# A minibinder against a protein-tyrosine-phosphatase

The binder covered a patch of the phosphatase made mostly of loops, where tryptophan and tyrosine side chains lay among acidic residues, with several arginines nearby.

Target sequence: MRGTDARKSGGRASGSATDLRSIVFVCWGNICRSPMAERVAEKLAADREMEDLVFTSAATSREEIGAPIDDRAVAVLRRHGYRTGGHAAHQVTRSEIEDAELVLAMEDIHLRKMLAIAPGADNLRLLTDFDPDAAPGSGIDDPWYGPGSGFERTLASIEGAIPGLLAHLDHHA

Starting binder, 64 residues in three helices: QDYYYYYYYFLYKYYGKQDEEAYRRLHFITRMDRLRRKLAKASPGERRKILAVMVEVIVVFLEN

Modelled complex:
């Protein structure tokens, strides 16, 4: 059914900026998990030539607004070939939630906060929902509270989920 | 050291994951601890920048 929907973009002869599909990753501070997920998704989508997707990230909190990606996250992203610059943390808004095709949380507490911000939202999922090997509802723990080596595990969890997310998005285009 | 990470991961797991205010306080404490450690190892040229960040972190925490 969905495959016939050139849909809201209907009648277009070619793509345009208004046809872009917004995907937002959300964690508590927008300096560790969500920017890592954003940068992994950006690269993996580009590798797959999925050019209609825009990946961004945001925080549920205000505490890190304006901050760059955490140095430990930068280190692991760089080691694995992901883009690391050009980030300033911001708090997620109701309009960002409502305007996105999907908003991907790292933990249940992020989902609860976003439902408080946008009570009618039906586009909220845990990122790990898209990892076939993750336990249902498991989420991705905040690496902030562990040693720097834990950022490798966080990246691995993200890399485990993004292919399934992209497959889902390709199927529902 | 290992006890540091064990202690704060425990607090995160059993308190921070459940309550945003607890999470906010835990983040502040650990962020200040990290900045204090950076300050102790900083060159003279870096100290002013780290102190400025610490002040800003305190101001944001008290205002929110």
């Amino acid at each position: 059914m969905r495959g016939t929907d050139a849909r809201k973009s209907g009648g277009r002869a070619s793509g345009s900026a208004t046809d872009l599909r917004s995907i937002v990753f959300v964690c508590w501070g927008n300096i560790c998990r969500s920017p890592m997920a954003e940068r992994v998704a950006e690269k993996l989508a580009a590798d797959r030539e999925m050019e209609d997707l825009v990946f961004t990230s945001a925080a549920t909190s205000r505490e890190e607004i304006g901050a760059p990606i955490d140095d430990r996250a930068v280190a692991v992203l760089r080691r694995h070939g992901y883009r690391t610059g050009g980030h300033a943390a911001h708090q997620v808004t109701r309009s960002e939630i409502e305007d996105a095709e999907l908003v991907l949380a790292m933990e249940d507490i992020h989902l609860r906060k976003m439902l408080a911000i946008a009570p009618g939202a039906d586009n909220l999922r845990l990122l790990t929902d898209f990892d076939p090997d993750a336990a249902p509802g498991s989420g991705i723990d905040d690496p902030w509270y562990g040693p720097g080596s834990g950022f490798e595990r966080t990246l691995a969890s993200i890399e485990g989920a993004i292919p399934g997310l992209l497959a889902h998005l390709d199927h529902h285009a | 050291q290992d006890y540091y990470y064990y202690y704060y991961y425990f607090l995160y797991k059993y308190y921070g994951k459940q309550d945003e205010e607890a999470y906010r306080r835990l983040h502040f404490i650990t962020r200040m601890d990290r900045l204090r450690r950076k300050l102790a190892k900083a060159s003279p040229g870096e100290r002013r920048k780290i102190l400025a960040v610490m002040v800003e972190v305190i101001v944001v925490f008290l205002e929110n």

Every structure and every effect on binding described here was computed, not measured. Each mutant was made from the best design so far, called the parent, and compared with it.

## Helix 2 and the target's aromatic loops

In the E20Y/L26V mutant, the binder's predicted hold on the target was far weaker. On the parent's helix 2, E20 grazed target I109 and K113, and L26 rested against target Y145. The mutant could not be placed reliably. A shorter valine may have supported Y145 less well, but neither change was tested alone.

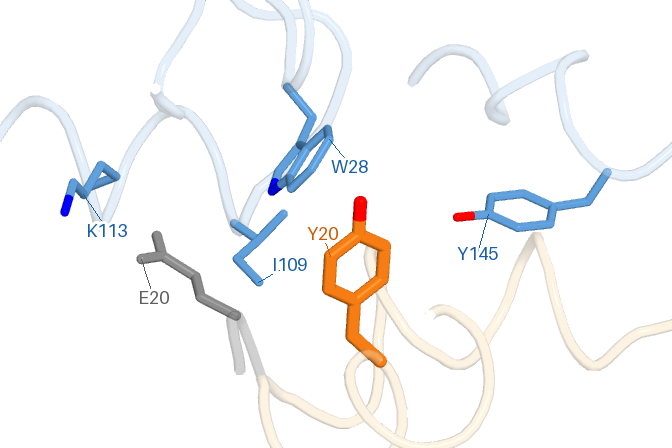
E20Y overlaid on the parent's pose, with the old side chain gray, the new one orange, and target W28, I109, K113 and Y145 blue. Each close-up shows one of several predicted models, with close polar atoms joined by dashes; the text goes by what most predictions agree on, which may be fewer bonds.

Our calculations indicated that H27L strongly disfavored complex formation. Binder H27 had lain against target W28 and W144, hydrogen-bonding to E64 and, through the backbone, to Y145. Leucine gave no dependable complex, suggesting that this position needed polar character as well as bulk.

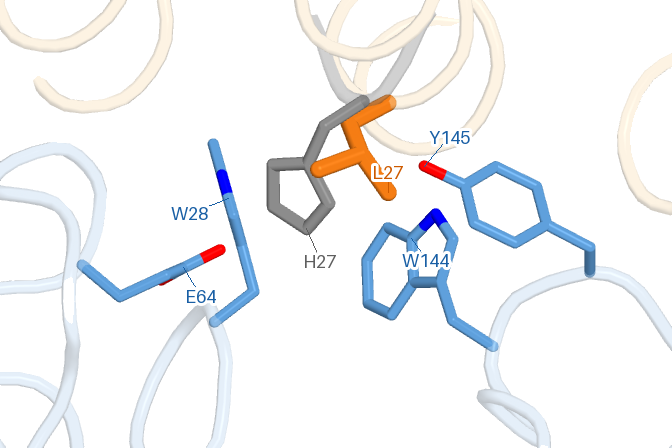
H27L on the parent's pose, with target W28, E64, W144 and Y145.

The modelled effect of R24V with R31E on binding was severely detrimental. Binder R24 had touched target W28 and formed a salt bridge with E63, while binder R31 touched target W144, paired with E64 and hydrogen-bonded to the E63 backbone. No convincing arrangement emerged. Removing both arginines and adding an acid beside these glutamates plausibly turned attraction into repulsion.

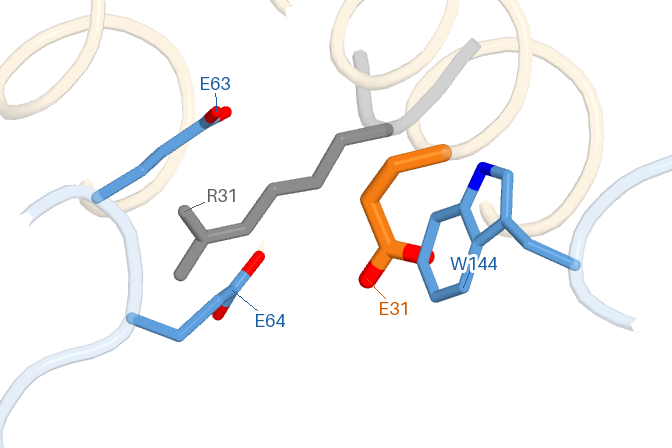
R31E beside target E63, E64 and W144.

On this prediction, R34E would make binding much weaker. Binder R34 sat near the like charge of target R72, so an acid might have seemed a natural fit, yet the mutant had no trustworthy placement. The parent's contacts did not explain the loss.

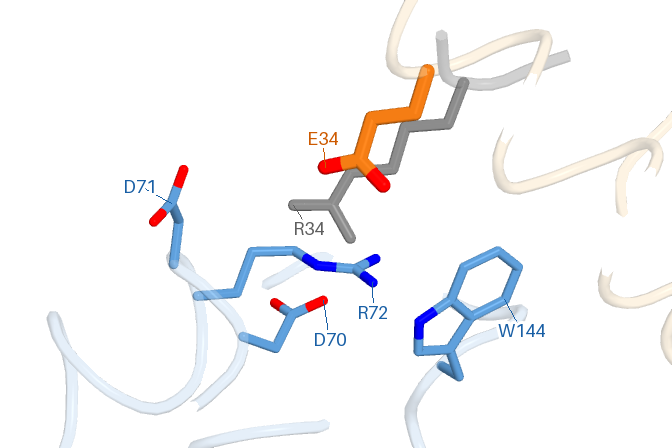
R34E with target D70, D71, R72 and W144.

Compared with the parent, the binder carrying K17E, E20G and L26Y showed a large loss of predicted affinity. K17, in the binder loop before helix 2, had formed salt bridges with target E107 and D141. The mutant's position was unresolved. Glutamate could have repelled those acids, glycine could have loosened the helix, and tyrosine could have crowded target Y145.

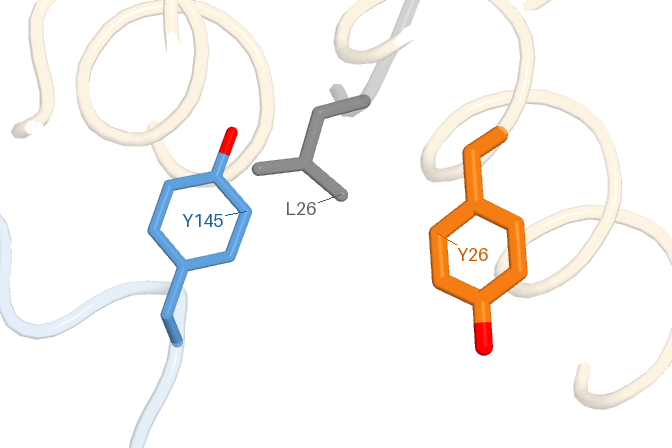
L26Y on the parent's pose, next to target Y145.

With H27F, R31Y and K38V swapped in, the design ended up a much weaker binder in the model, and it docked differently. Binder F27 and Y31 both leaned on target Y145, giving up the earlier contacts with W144 and E64. Binder V38 reached target E63, whereas the lysine had had no steady partner. Losing the polar links to the acidic loop may have let helix 2 shift.

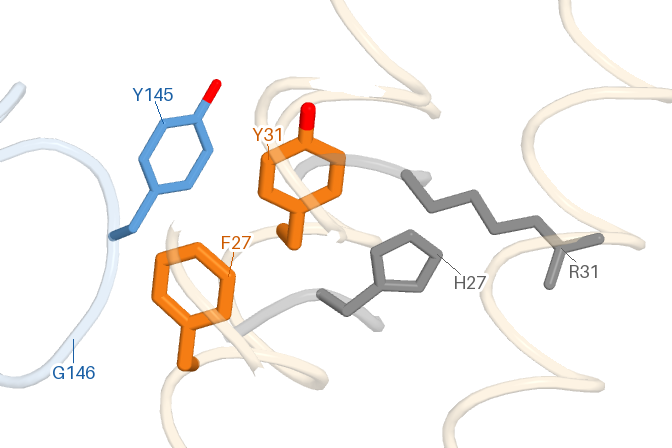
H27F and R31Y near target Y145 and G146, with the parent laid onto the new pose.

In the E20I/Y23T/N64Y mutant, the computed hold on the target was far weaker. Binder Y23 had nestled against target W28 and Y145 and hydrogen-bonded to D142, while the binder's terminal N64 hydrogen-bonded to target R62. No reliable structure resulted. Threonine was probably too short to stand in for tyrosine, though its share of the loss was unknown.

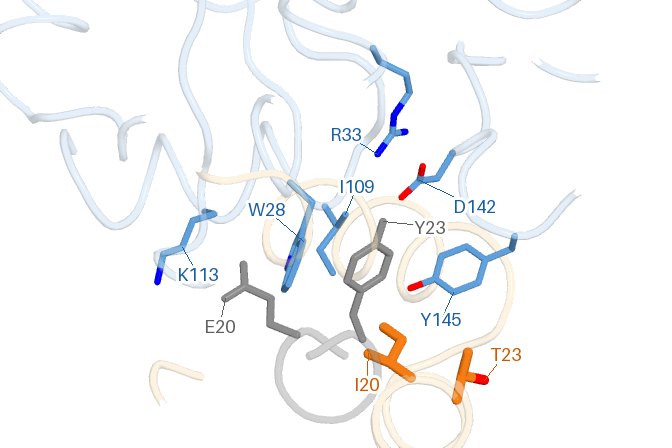
Y23T and E20I on the parent's pose, with target W28, I109, K113, D142 and Y145.

The calculations indicated that Q18I, H27A and R34W together strongly disfavored the complex. Binder Q18, in the loop, had only brushed target I109 and R112, and the mutant's contacts could not be read with confidence. Alanine removed the ring and polar groups of binder H27, while tryptophan removed the charge of binder R34, so either was a plausible cause.

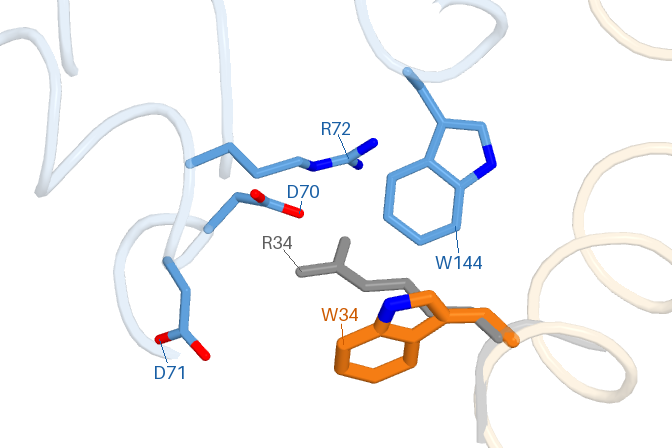
R34W on the parent's pose, with target D70, D71, R72 and W144.

## Helix 1 and its neighbors on helix 2

The predicted effect of Y12H with L26V on binding was strongly detrimental. Binder Y12, on helix 1, had lain along target D141, D142 and Y145, hydrogen-bonding to E107 and the D142 backbone. Histidine kept only the Y145 contact. Since binder V26 still reached target Y145, the loss of tyrosine's length and hydroxyl seemed the likelier cause, although it was not isolated.

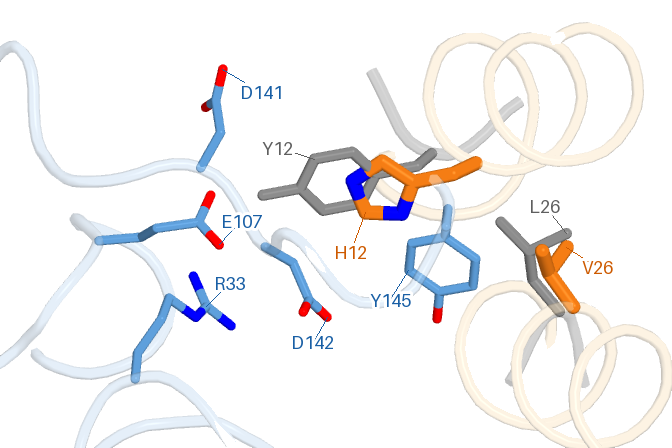
Y12H and L26V with target E107, D141, D142 and Y145.

By this prediction, G16L with E20V would make binding far weaker. Binder G16, at the end of helix 1, had skimmed target I109, whereas leucine found no lasting partner. Binder V20 settled against I109 more fully than the glutamate had, but removed a negative charge near target K113. These small differences did not clearly account for so large a loss.

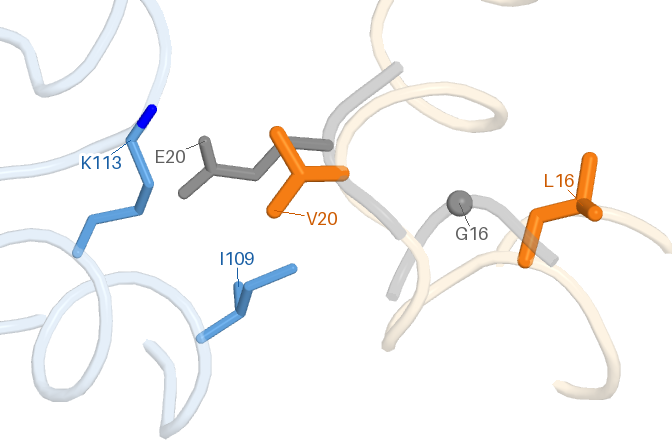
E20V and G16L beside target I109 and K113.

## Around target W144 and the R62–E64 loop

Relative to the parent, the binder carrying R31L showed a gain in predicted affinity. Leucine gave up the salt bridge to target E64 and the hydrogen bond to the E63 backbone, but stayed against W144. Elsewhere, binder Q18 gained a backbone hydrogen bond to target R112. A compact hydrophobic side chain apparently suited the tryptophan better than a flexible, charged one. This mutant became the parent.

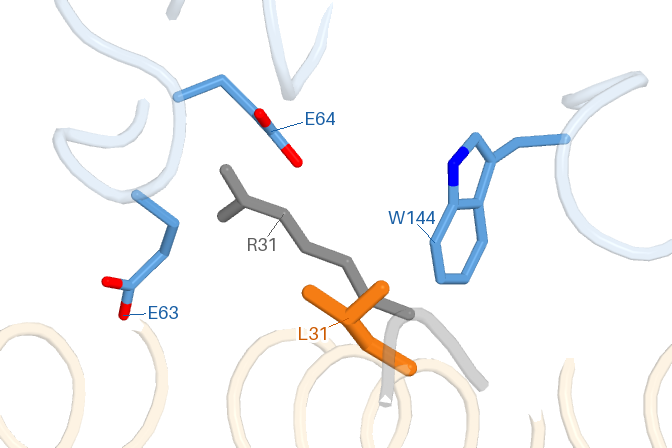
R31L with target E63, E64 and W144.

With Y5H, F61T and N64L swapped in, the design was expected to bind much more weakly. On helix 1, binder Y5 had covered target G146 and P147. At the other end of the chain, binder F61 grazed target E63, and binder N64 touched target R62 and hydrogen-bonded to E63. No credible docking was found, and either lost aromatic surface or a less polar terminus could have contributed.

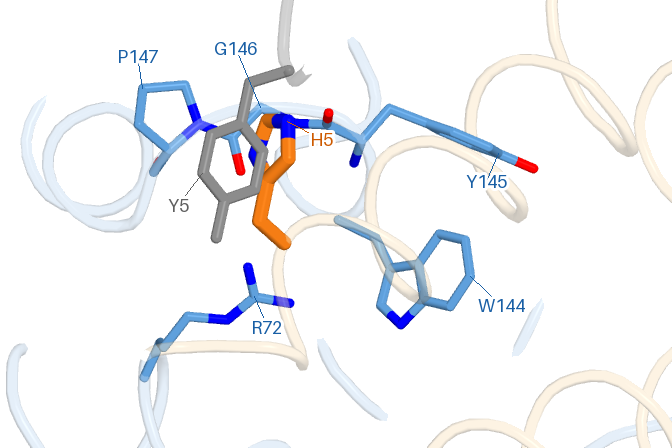
Y5H on the parent's pose, with target W144, Y145, G146 and P147.

In the H27R/V53R/V60I mutant, the binder's modelled hold was stronger. Binder R27 preserved histidine's contacts with target W28, W144 and Y145, and traded those with E63 and E64 for a salt bridge to D142. On helix 3, where V53 had lacked a steady partner, binder R53 paired with target E64 and hydrogen-bonded to the E63 backbone. Binder I60 reached target R62 as well as E63, while binder R24 lost its link to target E63. Better charge pairing may have driven the gain, but no single change could be credited. All three were carried forward.

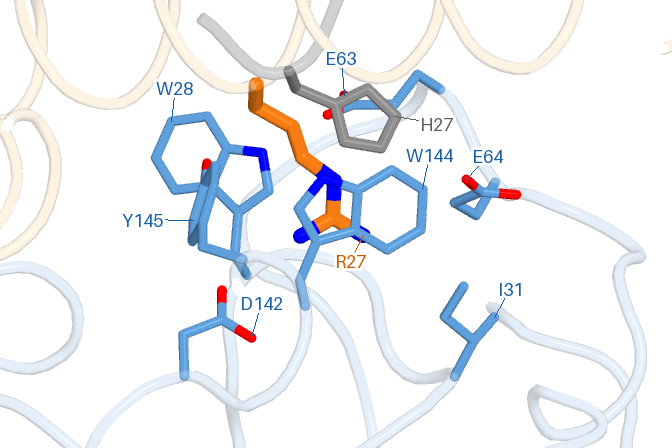
H27R among target W28, E63, E64, D142, W144 and Y145.

## Around target I109 and the charged flanks

Our calculations indicated that G16A was roughly neutral toward complex formation. Like glycine, alanine made only glancing contact with target I109, though binder Y23 regained a hydrogen bond to target R33. The added methyl group seemed tolerated without contributing much, and the parent kept G16.

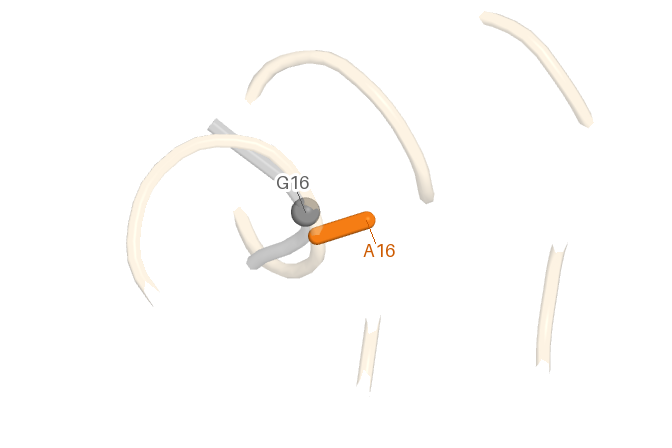
G16A, with no target residue close enough to be drawn.

The computed effect of E20R, R34Y and R53W on binding was severely detrimental. In this parent, binder E20 formed a salt bridge with target K113, binder R34 lay against target W144 and hydrogen-bonded to its backbone, and binder R53 paired with target E64. The mutant's placement was uncertain. Each change threatened a polar interaction, and the new arginine may also have repelled K113.

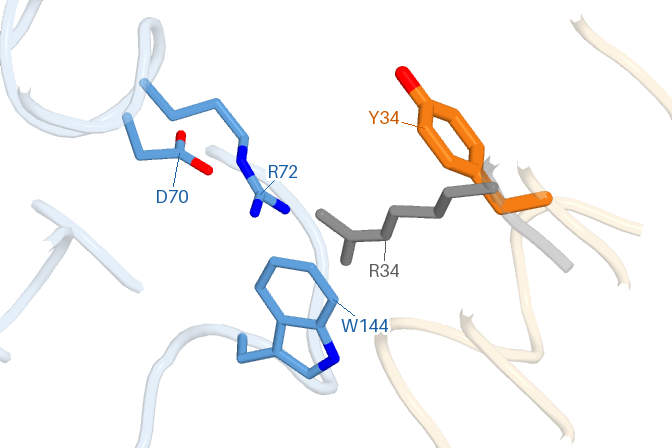
R34Y on the parent's pose, with target D70, R72 and W144.

On this prediction, Y23R with N64D would make binding stronger. Binder R23 still touched target W28 and I109, but exchanged tyrosine's contacts with D142 and Y145 for a salt bridge to E107, despite the nearby positive charge of target R33. Binder K17 lost its own bridge to E107. Binder D64 paired with target R62, where the parent's asparagine had made no steady contact. Either new charge pair could have helped, and both changes were kept.

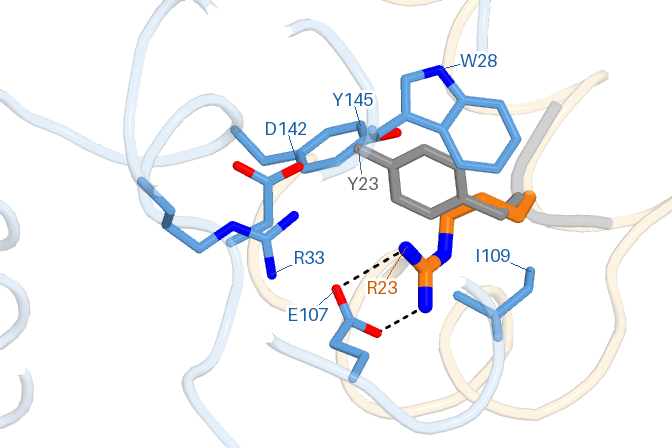
Y23R with target W28, R33, E107, I109, D142 and Y145.

## The whole interface

The best design combined Y23R, H27R, R31L, V53R, V60I and N64D. It was predicted to bind far better than the starting binder, with a confidently modelled interface.

Final sequence: QDYYYYYYYFLYKYYGKQDEEARRRLRFITLMDRLRRKLAKASPGERRKILARMVEVIVIFLED

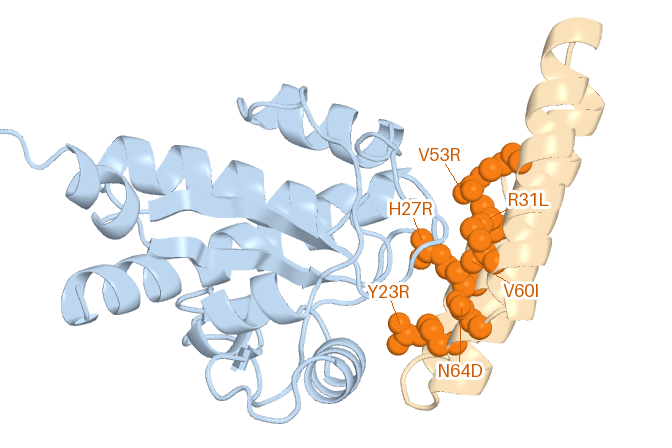
The final complex, with the target pale blue, the binder pale orange and the side chains that differ from the start as orange spheres.

The predictions favored a binder that covered target W28, W144 and Y145 while pairing with the surrounding charges. Helix 2 supplied the center: arginines at 23 and 27 could lie against tryptophan and still reach an acid, leucine suited 31, and L26 and T30 stayed against target Y145. Helix 1 retained tyrosines at 5 and 12, followed by K17 near target D141 and E20 near target K113. Opposite the target's R62–E64 loop, the favored combination was arginine at 53, isoleucine at 60 and aspartate at 64, though none was tested alone.

The predictions argued most directly against leucine at binder position 27 and glutamate at 34, where every mutant lacking the arginine fared far worse. Less directly, the combined changes cautioned against acids at 17 or 31, smaller side chains at 5, 12 or 23, and giving up the glutamate at 20.